# Shaping a minibinder for ribosomal protein uL23

The target was large ribosomal subunit protein uL23 from a Deltaproteobacteria bacterium: MSEKFTDIIEAPVITEKGTVMRQEGNWYLFRVSKHANKIELRRAIENLFGVHVLEVRTMRVKGKKKHYGNHEYRTSGWKKAMVKLREGETIEVFEGV

The starting minibinder had this sequence: PSREEVLRLLRRAAEELARKYKAEGYPYEEAAFRIYKDVFAKYPSYVKQYRRPLLEIIEEVLQ

All structures and outcomes here were computed rather than measured, and each effect came from comparing predicted interfaces.

## Along the binder's second helix

We began with F33L/K37H, which ranked far worse than the starting design. The binder's Phe33 had rested against a largely hydrophobic patch of target Ile9, Ala11, Pro12, Phe30, Phe49 and Val93. Its Lys37 had hydrogen-bonded to the target backbone at Thr6, Ile9 and Glu10. The variant could not be placed reliably, so we had no new contacts to inspect. A short, stiff histidine may have failed to reach where lysine did, but either swap could have been responsible.

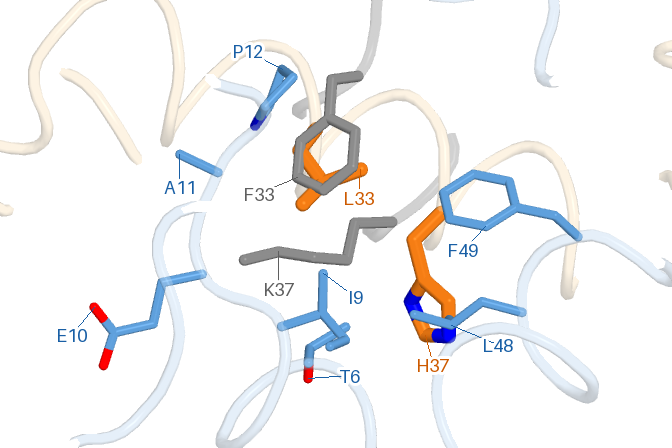
F33L/K37H near target Thr6, Ile9 through Pro12, Leu48 and Phe49, with old side chains in gray, new ones in orange and target residues in blue. In every panel, a dashed line is a polar contact in that particular model; the description keeps to bonds found in a majority of the models.

Y28D/V39I/F40Q also ranked far worse, with no dependable binding position. In the baseline, binder Tyr28 had leaned on target Gly96 and binder Phe40 on target Asn47 and Leu48, while position 39 had no lasting contact. Trading both rings for polar groups plausibly removed useful packing surface.

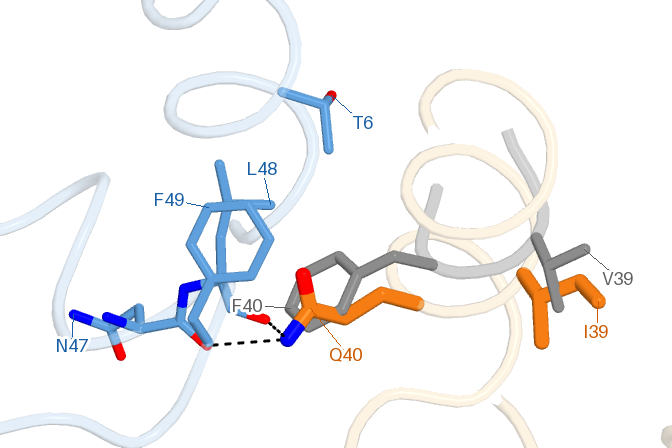
F40Q and V39I beside target Thr6, Asn47, Leu48 and Phe49.

With E29L/E30L, the design ranked better. Binder Glu29 had touched target Ile14, and leucine there extended the contact to target Pro12 and Val97. These are nonpolar neighbors, likely better company for a hydrocarbon than for a carboxylate, which is costly to strip of water. Binder position 30 stayed marginal, brushing target Pro12 before and Ala11 afterward. Both leucines entered the baseline.

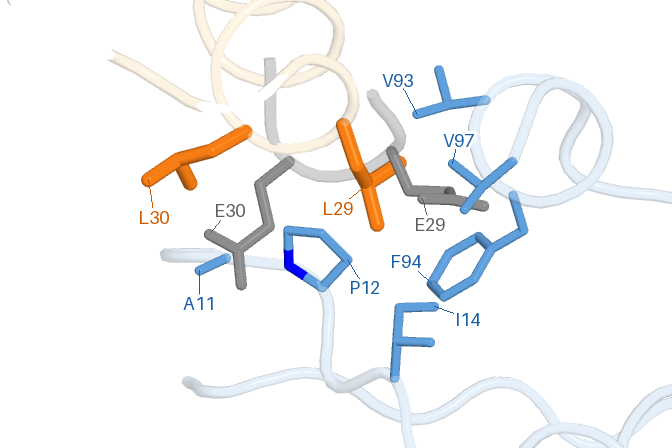
E29L/E30L with target Ala11, Pro12, Ile14, Val93, Phe94 and Val97.

The variant L29R/L30V/A41E ranked worse and was dropped. Binder Arg29 gave up target Pro12, kept Ile14 and Val97, and added Phe94 and a hydrogen bond to the Glu95 backbone. Val30 lost leucine's faint touch on target Ala11. At binder position 41, where alanine had grazed target Thr6, glutamate formed a salt bridge with target Lys4. Why did new polar bonds not help? The contacts did not say, though putting a charge back among nonpolar residues may have cost more than it returned.

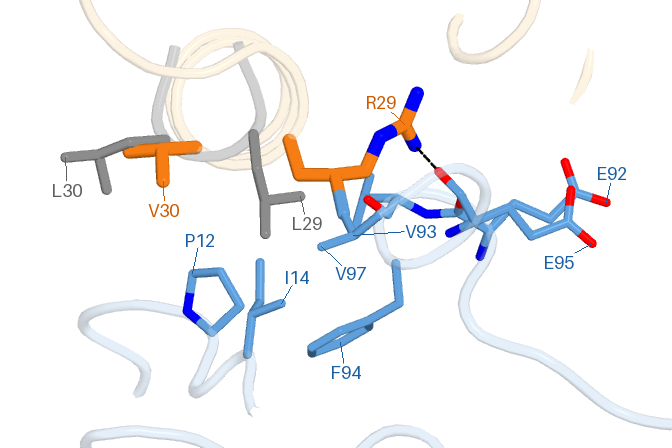
L29R and L30V near target Pro12, Ile14, Glu92 through Glu95, and Val97.

## Around target Leu48 and Phe49

F40Y/R51S ranked far worse than the baseline and left the binder's placement uncertain. Binder Arg51, on the fourth helix, had hydrogen-bonded to the backbone of target Asn47 and Leu48 while lying against Phe49. Arginine is well suited to donating hydrogen bonds to carbonyls at the end of a target helix, and serine has little of its reach. The hydroxyl added at binder position 40 might also have disturbed the packing on target Asn47 and Leu48.

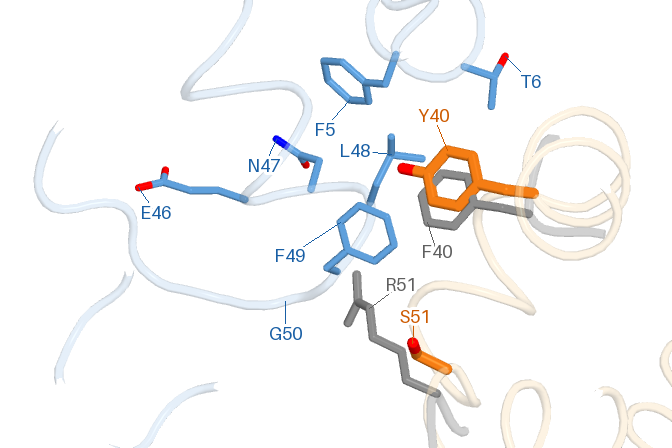
F40Y/R51S with target Phe5, Thr6 and Glu46 through Gly50.

Y36V/R51T gave a worse ranking too. Binder Tyr36 had packed against target Leu48 and Phe49 and hydrogen-bonded to the Leu48 backbone, and valine kept only the Leu48 packing. Thr51 still bonded to the target's Asn47 backbone and touched Phe49 and Gly50, but lost the bond to Leu48. Binder residues 28 through 30 gained contacts while Phe33, Lys37 and Phe40 lost some, suggesting that the helix had shifted over the smaller side chains.

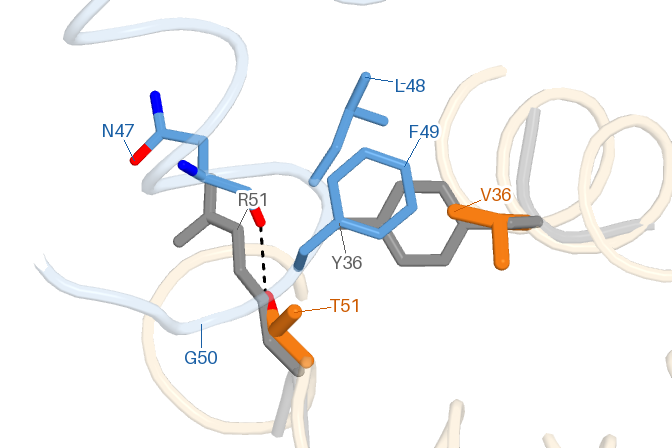
R51T and Y36V near target Asn47 through Gly50, with the old binder laid onto the new pose.

L29E/F40H came out far worse. The restored glutamate at binder position 29 made no lasting contact, abandoning target Pro12, Ile14 and Val97. Binder His40 stayed against target Leu48 and hydrogen-bonded to the Asn47 backbone, but binder Arg51 lost its own bond there, and Lys37 lost its bond to target Glu10. The new hydrogen bond seemed poor compensation for losing nonpolar surface at both ends of the helix.

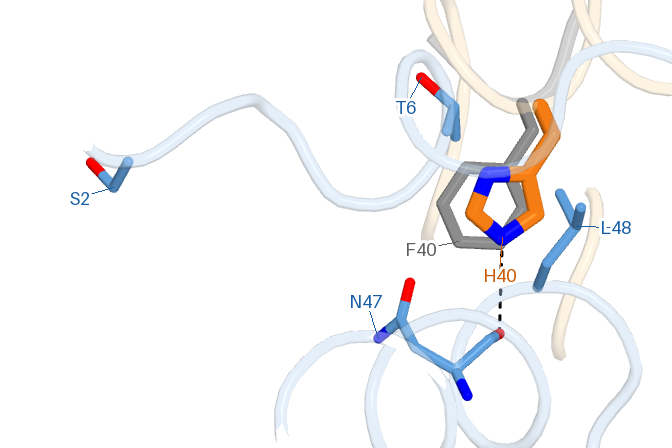
F40H beside target Ser2, Thr6, Asn47 and Leu48.

## Near the ends of the target chain

A32K/A41N/K42D ranked better, and all three swaps were carried forward. Binder Ala32 had made no persistent contact, whereas lysine lay against target Val93 and hydrogen-bonded to the backbone of Val93 and Glu95. A long chain with a donor at its tip suits such an exposed loop. Binder Asn41 turned alanine's glancing touch on target Thr6 into packing and a hydrogen bond, and position 42 remained out of contact. Binder Phe40 also picked up target Phe5, although Lys37 lost its bond to target Glu10. The gain probably came from securing the interface's edges.

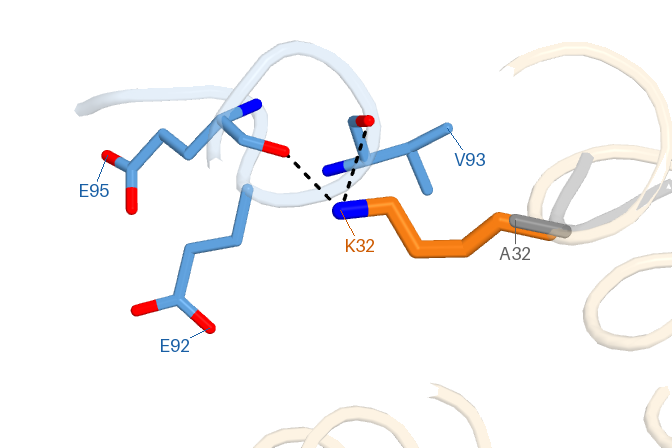
A32K with target Glu92, Val93 and Glu95.

Against this new baseline, L29V/R52L ranked worse. Binder Leu29 had by now been touching target Pro12, Ile14, Val93 and Phe94, and the shorter valine reached only Ile14 and Val97. At binder position 52, leucine merely rested on target Glu92, where arginine had made a salt bridge. Binder Lys37 regained its Glu10 bond, but Phe40 and Asn41 lost their packing on target Phe5 and Thr6, respectively. Both lost reach and lost charge pairing could have contributed.

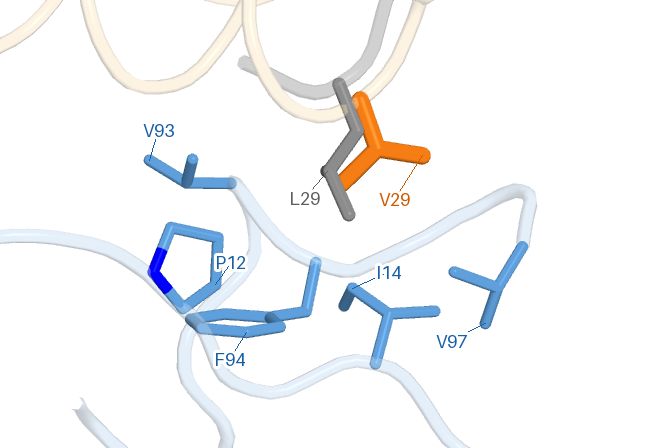
L29V among target Pro12, Ile14, Val93, Phe94 and Val97.

The ranking was far worse for F40S/R51K/R52H. Binder Phe40 had spanned target Phe5, Thr6, Asn47 and Leu48, and serine scarcely reached Leu48. Lys51 bonded to the target's Phe49 backbone in place of arginine's bonds to Asn47 and Leu48, so keeping the charge did not keep the contacts. His52 reduced the salt bridge with target Glu92 to a hydrogen bond, and binder Asn41 lost its bond to target Thr6. Several supports apparently weakened together.

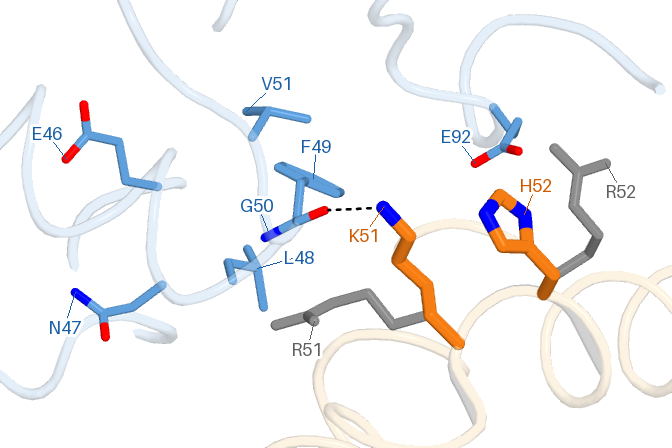
R51K and R52H near target Glu46 through Val51, and Glu92.

## The binder's first helix and the following loop

E16R/P27S ranked about level with the baseline and was not kept. Neither binder position, 16 in the first helix or 27 in the loop, held a contact before or after. Binder Arg51 gained a bond to the target's Phe49 backbone, to no evident benefit. Even a charge reversal seemed to matter little this far from the target.

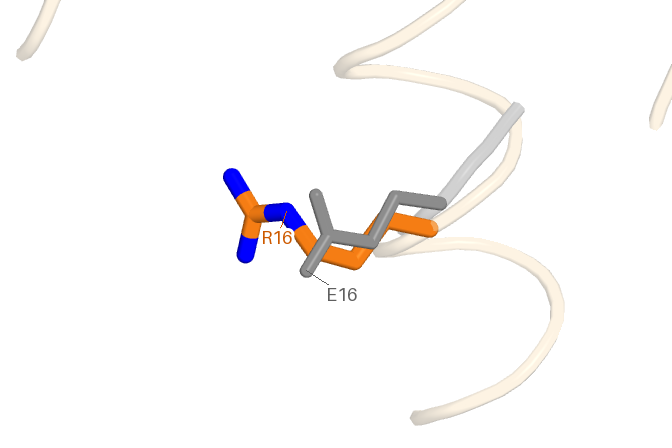
E16R, with no target residue close enough to be drawn.

## The hydrophobic center and its rim

F33L/Y36F ranked better and became the baseline. Binder Leu33 retained target Ala11, Pro12, Phe49 and Val93, while letting go of Ile9, Glu10 and Phe30. Phe36 kept its ring against target Leu48 and Phe49 without tyrosine's hydrogen bond, and binder Leu30 settled onto target Ala11. The shorter contact list did not explain the gain, although a smaller residue at 33 may have let the helix sit more comfortably. Since F33L was tolerated here, suspicion for the first variant's result moved toward K37H, with the caveat that the surrounding sequence had changed.

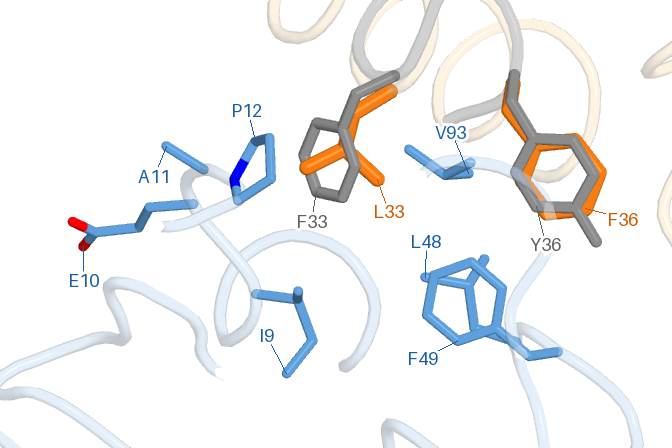
F33L/Y36F with target Ile9 through Pro12, Leu48, Phe49 and Val93.

L30I/K32N ranked far worse, and no convincing complex emerged. Binder Leu30 had packed on target Ala11, and Lys32 had reached the target backbone at Val93 and Glu95. Asparagine was probably too short for that job. Isoleucine, branched close to the backbone, may also have fitted the helix less well than leucine.

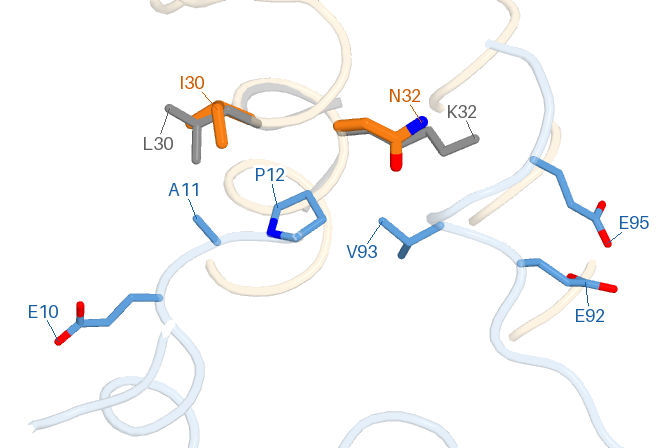
K32N and L30I near target Glu10 through Pro12, Glu92, Val93 and Glu95, with the variant laid onto the earlier design's pose.

For F36L/R51W, the result was again a far worse ranking without a trustworthy pose. Both binder residues had packed on target Phe49, with Phe36 also covering Leu48 and Arg51 bonding to the backbone of Asn47 and Leu48. Leucine lacked the ring's broad face, and rigid tryptophan was unlikely to reproduce arginine's hydrogen bonds.

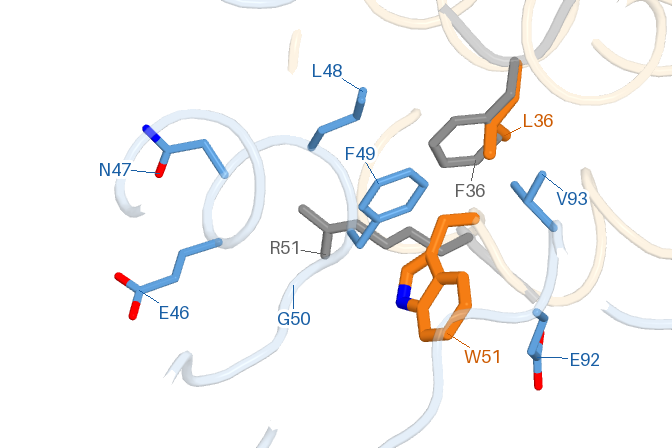
R51W and F36L beside target Glu46 through Gly50, Glu92 and Val93, with the variant laid onto the earlier design's pose.

F36Y/L55F/E59T ranked better, and we carried it forward. Tyrosine at binder position 36 restored the bond to the target's Leu48 backbone. Binder Leu55 had touched only target Glu92, but phenylalanine also reached Phe49 and Val93, plausibly extending the hydrophobic center. Thr59 made no contact, and replacing a glutamate that had grazed target Glu92 may have eased repulsion. Binder Arg52 added a salt bridge with target Glu95. Arg51 gained a bond to the target's Phe49 backbone while leaving Gly50, and Phe40 left target Asn47. No swap could be credited alone.

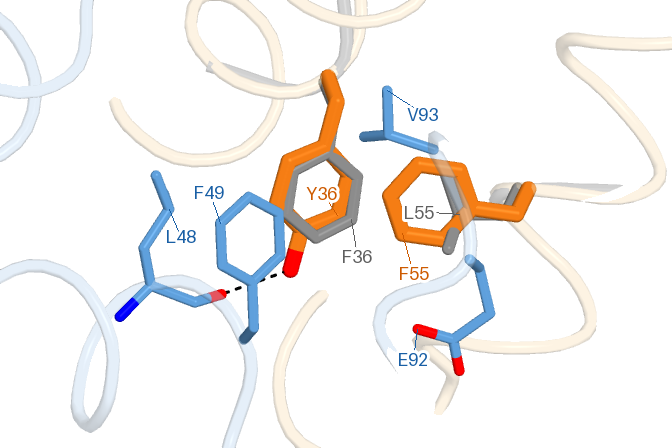
F36Y and L55F with target Leu48, Phe49, Glu92 and Val93.

L30V/Y36Q/F55N ranked far worse, with the binder's position unresolved. It replaced binder Tyr36 and Phe55, both of which had packed on target Phe49, with polar amides, and shortened the residue lying on target Ala11. Amides can hydrogen-bond, but they would be expected to cover this nonpolar surface poorly.

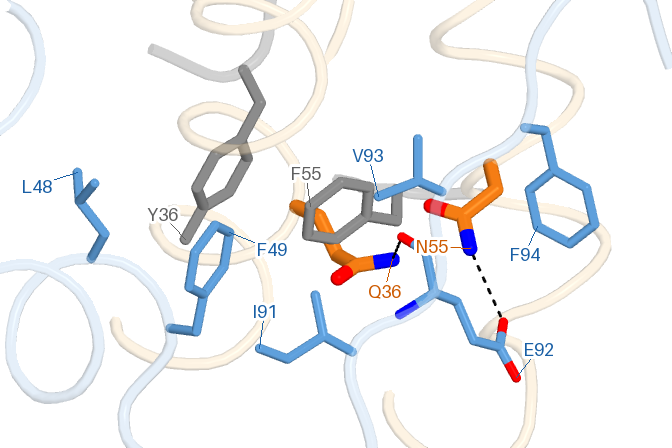
F55N and Y36Q near target Leu48, Phe49 and Ile91 through Phe94.

L33I/Y36R/R51V likewise ranked far worse and yielded no reliable arrangement. Isoleucine changed the shape of the binder residue that had rested on target Ala11, Pro12 and Phe49. Arginine put a charge where binder Tyr36 had covered target Leu48 and Phe49, and valine's side chain could make none of binder Arg51's backbone hydrogen bonds. Any of these might have unseated the binder.

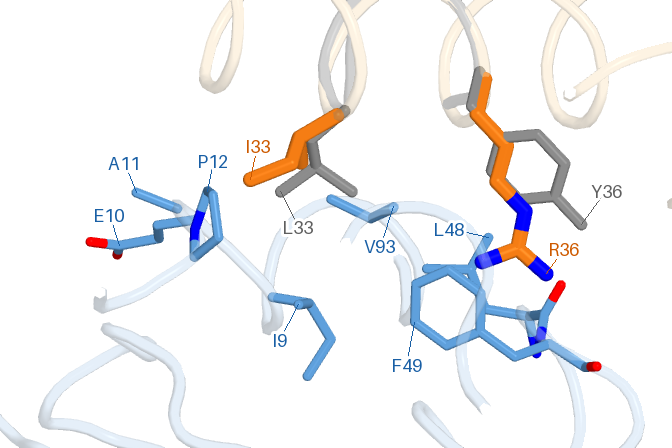
L33I and Y36R with target Ile9 through Pro12, Leu48, Phe49 and Val93, with the variant laid onto the earlier design's pose.

## What the target asked of a binder

The best design was the baseline reached with F36Y/L55F/E59T. It ranked far better than the start, and its interface was predicted with confidence. Altogether it carried E29L/E30L/A32K/F33L/A41N/K42D/L55F/E59T, with Tyr36 restored.

Its sequence was: PSREEVLRLLRRAAEELARKYKAEGYPYLLAKLRIYKDVFNDYPSYVKQYRRPLFEIITEVLQ

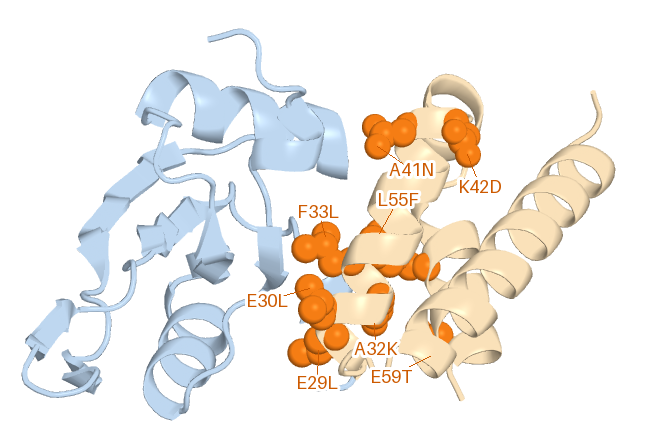
The whole final complex, with the target in pale blue, the binder in pale orange and side chains that differ from the start as orange spheres.

Because swaps always came in groups, our lessons about single positions remained inferences. The predictions favored a nonpolar center around target Phe49, built from binder Leu33, an aromatic ring at 36 and Phe55. Either tyrosine or phenylalanine served at 36. On the flanks, they favored binder Phe40 against target Phe5, Thr6 and Leu48, and leucines at 29 and 30 over target Ile14, Val97 and Ala11.

Around that center, they favored long, positively charged hydrogen-bond donors reaching for the target's backbone: binder Lys32 for Glu92, Val93 and Glu95, Lys37 for Thr6 and Ile9, and Arg51 for Asn47 through Phe49. Binder Arg52 complemented the charges of target Glu92 and Glu95, and Asn41 paired with target Thr6.

The predictions argued against shortening those long donors, putting a charge at binder position 29, or removing the ring at 36. Every variant that replaced binder Phe40 or Arg51 ranked worse, and a new hydrogen bond or salt bridge was no assurance of a gain when the packing around it was disturbed.